The starting design is an antibody Fv against an ASCH domain-containing protein from Candidatus Kaiserbacteria. Nothing here has been made or tested; all structures and binding outcomes are computed.

Target: MATHNLGVKWFLLDSLRSGRKDLEIRVRGRYIDSIHEGDTIIFNGREQRRVKKISHFASFDSAVTGESVKRIAPGRSRNATISFLRELHGRQEQRGVVVFELEMLGPPMAETGG

Starting design: VH: EVQLQQSGPELVQPGASVKISCKTSGYSLTKSSMHWVKQSHGKSLEWIGGIFQVFDIISYKQSFKDKATLTVDKSSSTAYMELNSLTSEDSAVYYCATNGLAYWGQGTLVTVSA VL: DILLTQSPAILSVSPGERVSFSCRASQSVEDFNHWFQQRINGSPRLLIEYVDLSASGIPSRFSGSGSGTDFTLTINSVESEDIADYYCQQNIYDEVTFGSGTKLEIK

Predicted complex (target, then binder):
Amino acid sequence: MATHNLGVKWFLLDSLRSGRKDLEIRVRGRYIDSIHEGDTIIFNGREQRRVKKISHFASFDSAVTGESVKRIAPGRSRNATISFLRELHGRQEQRGVVVFELEMLGPPMAETGG
Amino acid sequence: EVQLQQSGPELVQPGASVKISCKTSGYSLTKSSMHWVKQSHGKSLEWIGGIFQVFDIISYKQSFKDKATLTVDKSSSTAYMELNSLTSEDSAVYYCATNGLAYWGQGTLVTVSA
Amino acid sequence: DILLTQSPAILSVSPGERVSFSCRASQSVEDFNHWFQQRINGSPRLLIEYVDLSASGIPSRFSGSGSGTDFTLTINSVESEDIADYYCQQNIYDEVTFGSGTKLEIK
């Protein structure tokens, strides 16, 4: 169980903090491929999340849907989100796309109460 | 082919302002970012800021936030950077560059006379 | 602020030698590491993007490697036209930073 650092643009940070953004989309690469389910990600040196699930896709077109965009970039359109991701990641999209499903590292919850 | 053509050299007085243009061809300023970089003589490259048009975002390096103003005229495919309150420390070559800094203009020399 | 430390400041090599440039980030930049060449009187030129992806038109003798905080640019057989300054760059967050550069000299 490891800890990793990722960066998100500031305009996504509020939605990440609130939990509205709980999917982080990346391209494959040496650093990204070292992140596994159960690991902790620290976003922008501050926001901690656990990797709940990792999903793989051939491209941003397949990974970003009308439904997933609401969790990747809340309030942004699918097409604008894909355009932004392609601008950010360039030709790395050829390596393949991964989506990290994130969960909060909050205080102990009553989920056992049962 | 992507080409970036910058305006010519400027010799200016301290305290003045200068506006540098960067005309693009083969590159869409409506869908893609434009960046500006400073290089003082004999020194490293220093990123000033960038415009991400698809999300209406302008980012500045903190040290340039009150020095530089970045704009884009989509109709003429031209990006601009205005530098205000010039001092001798602003004497440098200024570059525009596309997303990922993949293509660069030829540079604009700004000389602030003593 | 993410500091990129390049070492050494100057590399002096003979033609045909293999040379490596080092770039260390003060914190992880993931795979958002890029390399630039700047010849005297020239604009910077992108060589390698995203750690190991060669930019358009870049000779195969240039390669990149690394991840996270440690990155390397390699020229496997230096040619005289490779005399230049080399910069690493990161863009993981909203601000972009460059290393201080390494000057390549040919003996």

Numbering is sequential along each chain, and binder residues are marked heavy or light. Heavy Phe55 sits against a target patch including Phe11, Ala80 and Phe84, while heavy Ser33 hydrogen-bonds to target Glu87. Light Phe32 rests on target Leu88, light CDR3 follows the target from Gly7 to Trp10, and light-chain carboxylates pair with target arginines.

## Candidate 1

Problem: Good or bad for binding: heavy I57V with light V51I and D52S?

Solution: Neither, by prediction, so the starting design remains the current lead. Heavy Val57 still meets target Phe11, and light position 51 stays unengaged. Light Ser52 gives up a salt bridge to target Arg95, which seems dispensable here.

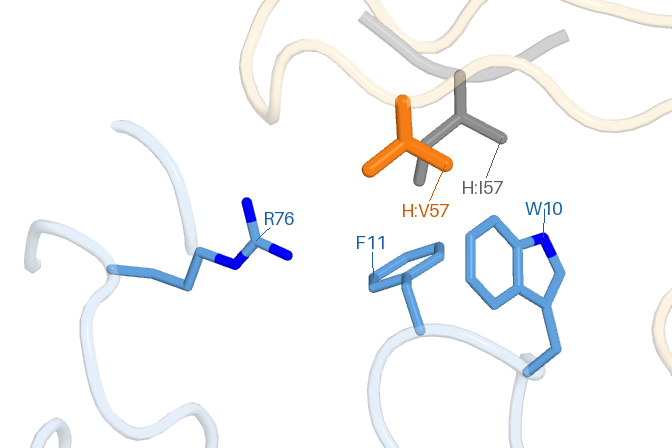
Heavy I57V near target Trp10, Phe11 and Arg76, with the old side chain gray, the new orange and the target blue. Only one of the repeated predictions is pictured each time, with dashes for its possible hydrogen bonds; the description keeps to bonds found in a majority of the models.

## Candidate 2

Problem: Will the target be bound less tightly after heavy F52L and N99I with light D31N?

Solution: No, about as tightly in the model, and the current lead stays. Heavy Leu52 gains packing against target Phe11 and Phe84, and light Asn31 hydrogen-bonds to target Gln92. Heavy Ile99 loses the hydrogen bond to target Glu87, perhaps offsetting those gains.

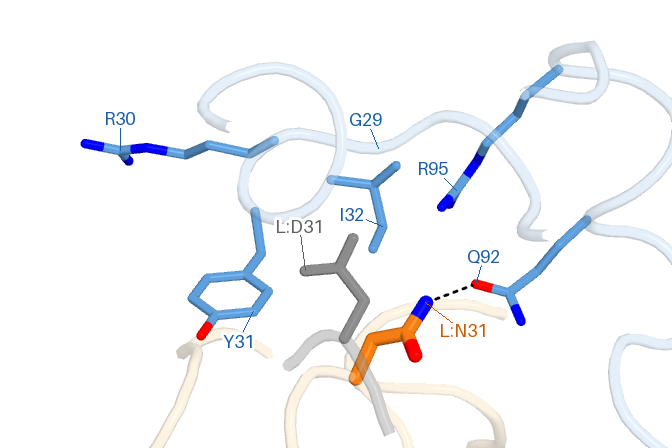
Light D31N near target Tyr31, Gln92 and Arg95.

## Candidate 3

Problem: Is heavy S33E with light F32Y and S54T better, worse or the same for binding?

Solution: Far worse, the prediction says. The original residues engage target Glu87, Leu88 and Arg91, but this candidate cannot be placed reliably. Repulsion between heavy Glu33 and target Glu87 is only a possibility.

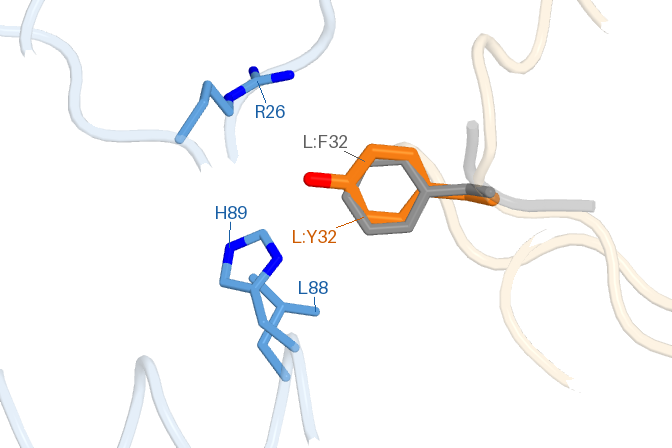
Light F32Y near target Arg26, Leu88 and His89.

## Candidate 4

Problem: Would one anticipate weaker binding after light I92L?

Solution: No, much better binding is predicted, and this becomes the current lead. Isoleucine has no lasting contact, whereas leucine lies against target Gly7 and hydrogen-bonds through its backbone to target Lys9. Moving the side-chain branch outward may let the loop settle closer.

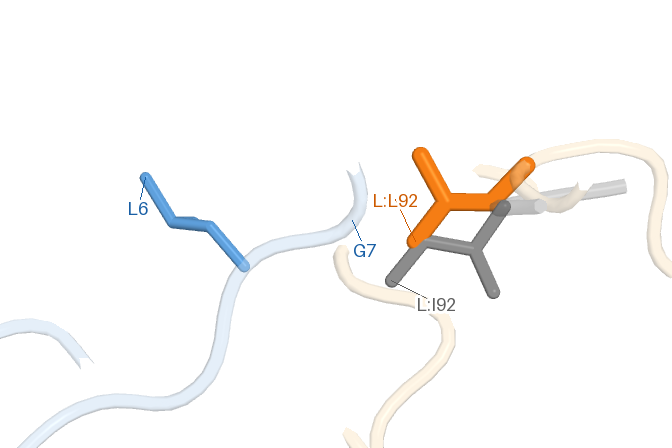
Light I92L near target Leu6 and Gly7.

## Candidate 5

Problem: What does light E30L do to affinity?

Solution: It leaves predicted affinity about unchanged and is not kept. Leucine trades the salt bridge to target Arg26 and hydrogen bond to target Gly7 for packing along target Leu6, Gly7 and Asn44. The binder shifts, and new hydrogen bonds from heavy Asn99 to target Arg91 may compensate.

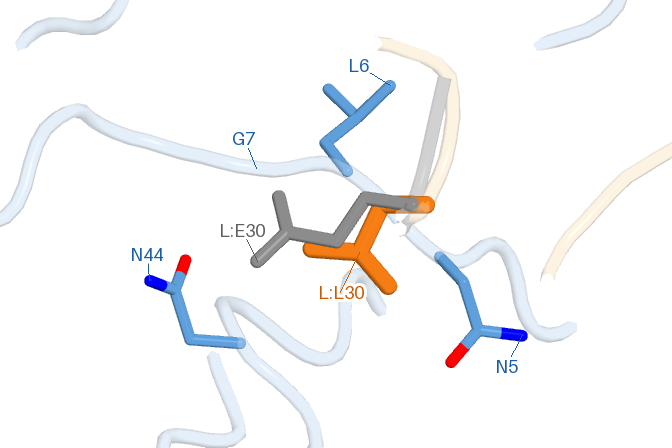
Light E30L near target Leu6, Gly7 and Asn44, with the old binder overlaid on the new pose.

## Candidate 6

Problem: Do heavy K31F, S33T and V54L disrupt association?

Solution: Yes, modelled association weakens. Heavy position 31 still only grazes target Glu87, heavy Thr33 keeps serine's hydrogen bonds, and heavy Leu54 gains contact with target Ala80. These contacts do not explain the loss.

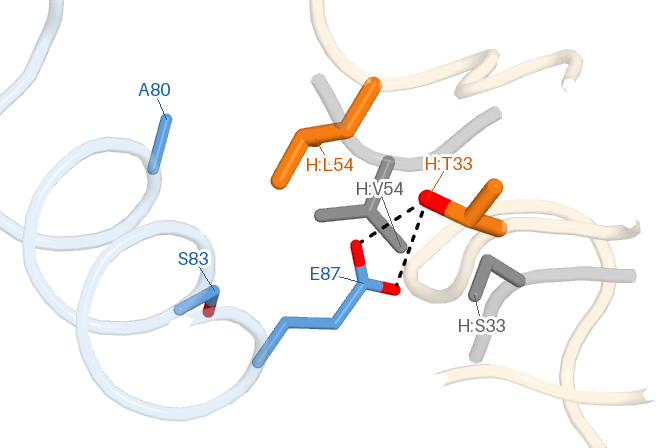
Heavy V54L and S33T near target Ala80, Ser83 and Glu87.

## Candidate 7

Problem: Good or bad for binding: light Y50T?

Solution: Neither, as computed, so tyrosine stays. Its ring lies along target His89 and Gly90 and its hydroxyl bonds to the target Leu88 backbone. Threonine instead hydrogen-bonds to target Gln92, apparently an even trade.

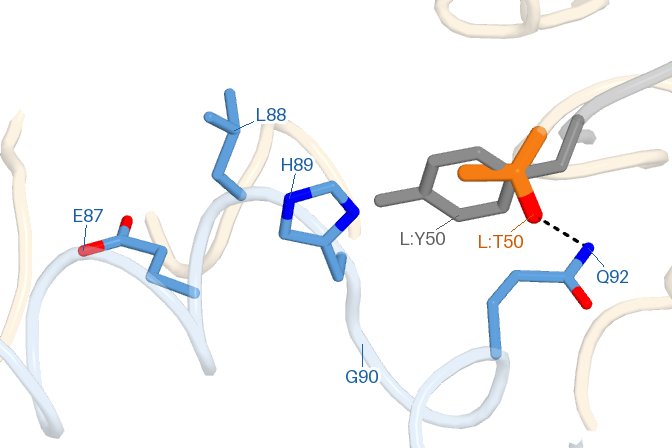
Light Y50T near target Leu88, His89 and Gln92.

## Candidate 8

Problem: Will the target be bound less tightly after heavy K31E, V54P and N99K?

Solution: No, more tightly by prediction, and all three enter the current lead. Heavy Pro54 gains packing against target Ala80, while heavy Glu31 stays peripheral. Heavy Lys99 loses a hydrogen bond but remains against target Glu87, where positive charge may help. Light Asp31 also pairs with target Arg95. No single edit can be credited.

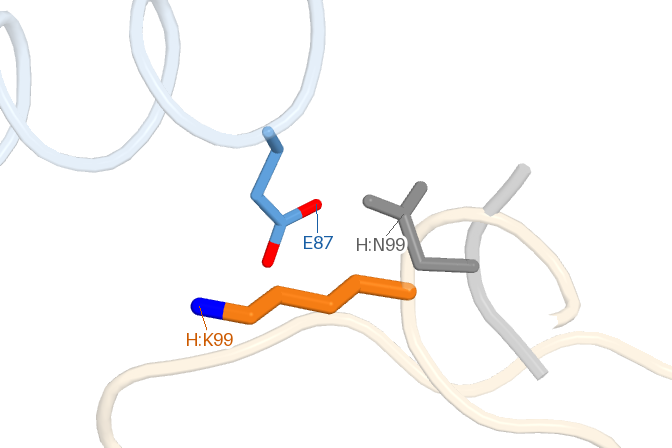
Heavy N99K near target Glu87.

## Candidate 9

Problem: Is binding better, worse or the same with heavy L29F, F52L and I57V?

Solution: Worse, in the model. Heavy Leu52 exchanges target Ser83 and Glu87 for Phe11, heavy Val57 keeps its partners, and heavy position 29 remains unengaged. Heavy Lys99 also loses its packing against target Glu87, which may contribute.

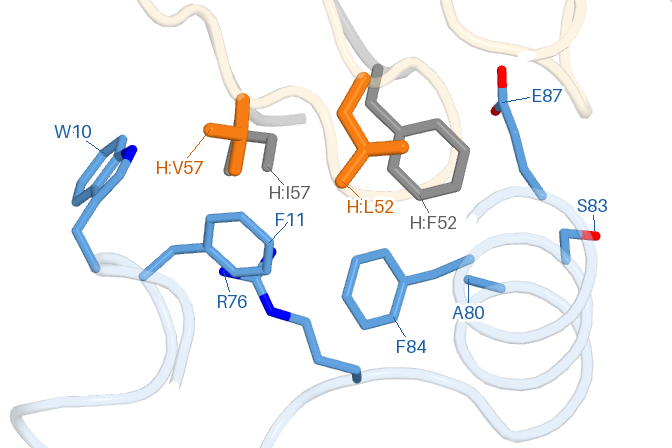
Heavy F52L and I57V near target Trp10, Phe11, Phe84 and Glu87.

## Candidate 10

Problem: Would one anticipate weaker binding after heavy E31Q?

Solution: No, comparable binding is expected, and glutamate stays. Both side chains merely brush target Ser83 and Glu87, suggesting that the negative charge matters little.

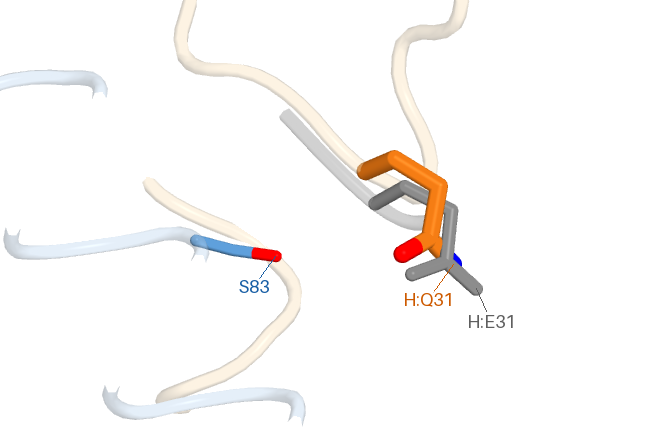
Heavy E31Q near target Ser83.

## Candidate 11

Problem: What does heavy F52K with light D31Y and F32L do to affinity?

Solution: It sharply lowers predicted affinity. Heavy Lys52 loses the ring's hold on the helix around target Phe84, and light Leu32 scarcely reaches target Leu88. Light Tyr31 swaps the salt bridge to target Arg95 for contacts with target Val27 and His89. Lost hydrophobic packing is a plausible cause.

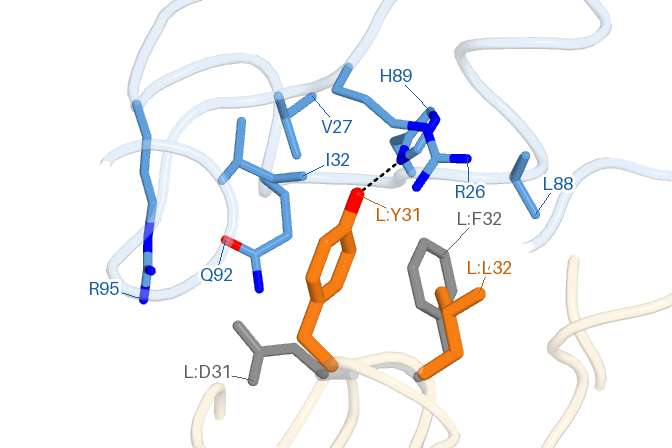
Light D31Y and F32L near target Val27, Leu88, His89 and Arg95.

## Candidate 12

Problem: Do heavy F55Y and I58L with light F32V disrupt association?

Solution: Yes, computed association is weaker. Heavy Tyr55 retains the ring's contacts and adds a hydrogen bond to target Thr81, while heavy position 58 stays marginal. Light Val32 loses target Leu88, making that shorter side chain the likeliest cause.

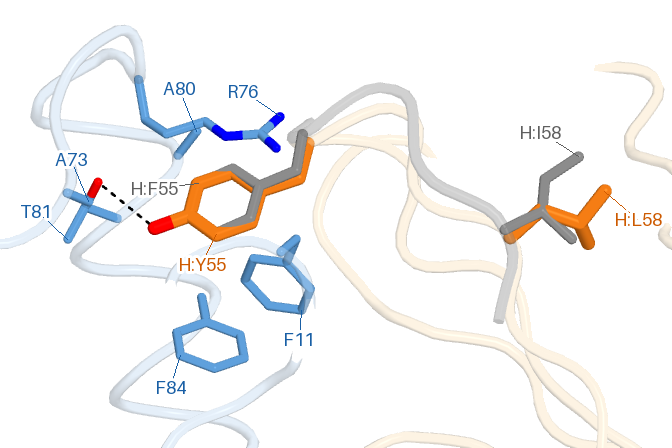
Heavy F55Y and I58L near target Phe11, Thr81 and Phe84.

## Candidate 13

Problem: Good or bad for binding: light F32W?

Solution: Very bad, by prediction. Tryptophan keeps target Leu88 and adds His89, but heavy Lys99 slips from target Glu87 and light Asp31 from target Arg95. The larger ring may crowd the site, though the contacts alone do not explain so large a drop.

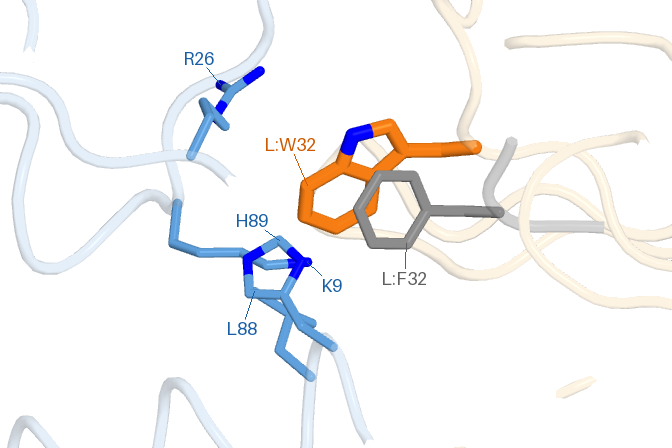
Light F32W near target Arg26, Leu88 and His89.

## Candidate 14

Problem: Will the target be bound less tightly after light F32I, N91L and D94V?

Solution: Yes, less tightly in the model. Light Ile32 still meets target Leu88, and light Leu91 keeps its backbone bond to target Lys9. Light Val94 touches target Trp10 but loses aspartate's hydrogen bond. That loss or the missing aromatic ring could be responsible.

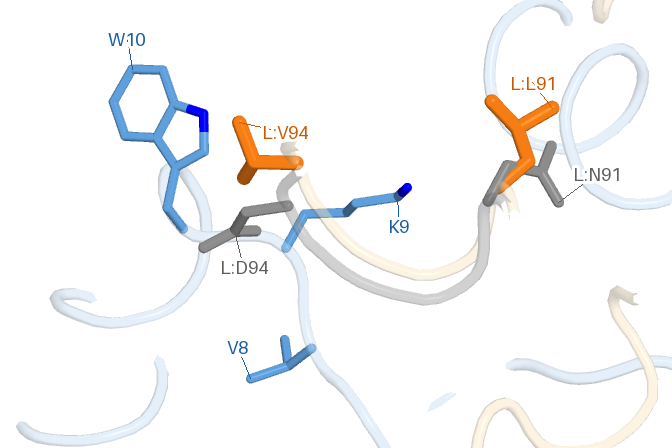
Light D94V and N91L near target Val8, Lys9 and Trp10.

## Candidate 15

Problem: Is binding better, worse or the same with heavy F52L and Q53L plus light Y93L?

Solution: Better, as predicted, and this becomes the current lead. Light Leu93 adds packing against target Gly7 while keeping the backbone bond to target Lys9. Heavy Leu52 again trades target Ser83 and Glu87 for Phe11, and heavy position 53 remains unengaged. Heavy Ser32 gains a hydrogen bond to target Glu87. Heavy F52L also appears in neutral and worse candidates, so credit goes only to the combination.

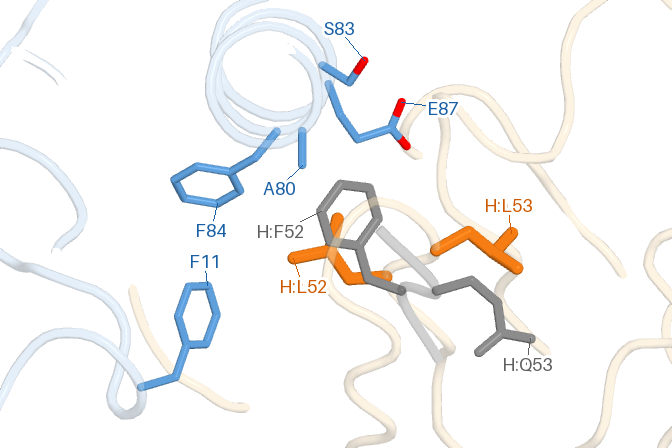
Heavy F52L and Q53L near target Phe11, Phe84 and Glu87.

## Candidate 16

Problem: Would one anticipate weaker binding after heavy I57V and A102S with light V96F?

Solution: No, similar binding is expected, and the current lead stands. Heavy Val57 preserves contact with target Trp10 and Phe11, heavy position 102 stays out of contact, and light Phe96 only just reaches target Lys9.

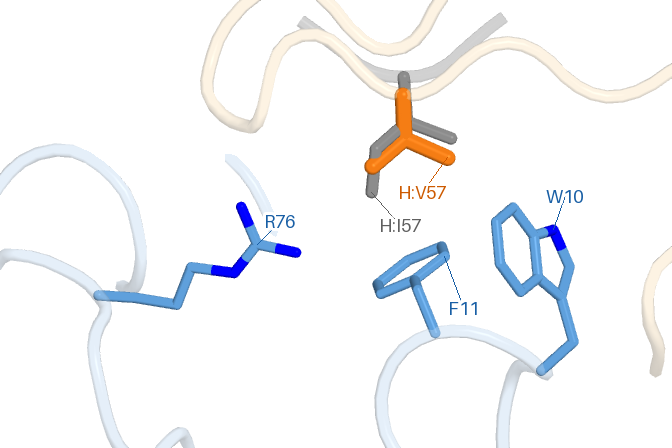
Heavy I57V near target Trp10, Phe11 and Arg76.

## Candidate 17

Problem: What do heavy F55G and S59P with light S54A do to affinity?

Solution: They greatly lower predicted affinity. Heavy Gly55 vacates the patch around target Phe11 and Phe84, and heavy Leu52 and Ile57 lose packing too. Heavy Pro59 drops a faint contact with target Trp10, while light Ala54 keeps its backbone bond to target Arg91. Removing the ring probably matters most.

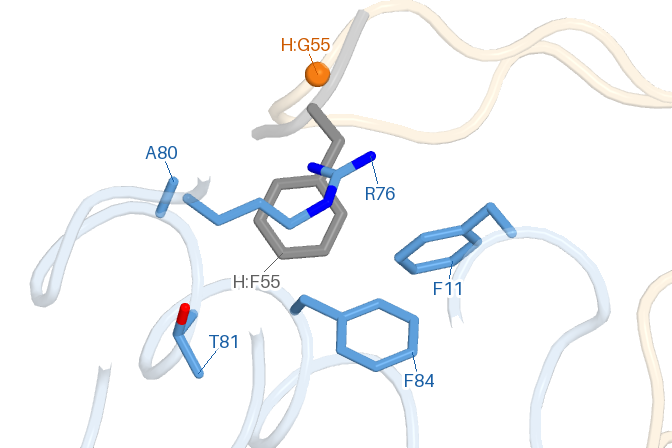
Heavy F55G near target Phe11, Arg76, Ala80 and Phe84.

## What the target favors

Candidate 15 is the overall best, predicted to bind far better than the start. It carries heavy K31E, F52L, Q53L, V54P and N99K, with light I92L and Y93L.

Final design: VH: EVQLQQSGPELVQPGASVKISCKTSGYSLTESSMHWVKQSHGKSLEWIGGILLPFDIISYKQSFKDKATLTVDKSSSTAYMELNSLTSEDSAVYYCATKGLAYWGQGTLVTVSA VL: DILLTQSPAILSVSPGERVSFSCRASQSVEDFNHWFQQRINGSPRLLIEYVDLSASGIPSRFSGSGSGTDFTLTINSVESEDIADYYCQQNLLDEVTFGSGTKLEIK

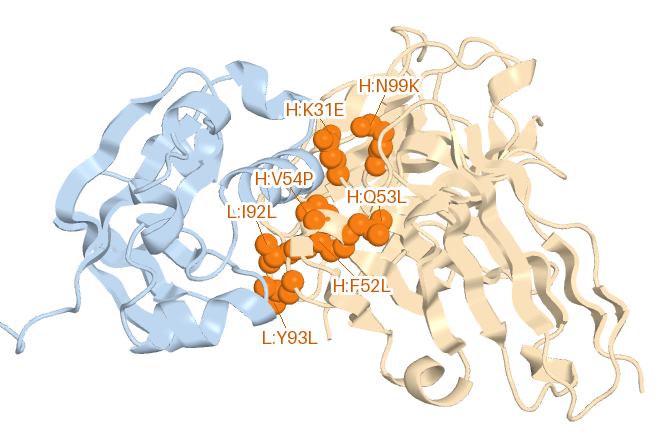
The final complex, with the target pale blue, the binder pale orange and changed side chains as orange spheres.

The predictions favor an aromatic ring at heavy 55, with nonpolar neighbors at heavy 52, 54 and 57, covering target Phe11, Ala80 and Phe84. Serines at heavy 32 and 33 supply hydrogen bonds to target Glu87. Along target Gly7 to Trp10, leucine at light 92 is the clearest single gain, accompanied by light Leu93, light Asp94 and backbone bonds to target Lys9.

They also favor keeping light Phe32 against target Leu88: every candidate replacing it fares worse, although only tryptophan is tried alone. Combinations that strip the ring from heavy 55 or put charge at heavy 33 or 52 are best avoided, while light 30 and 50 and heavy 31 appear to tolerate some change.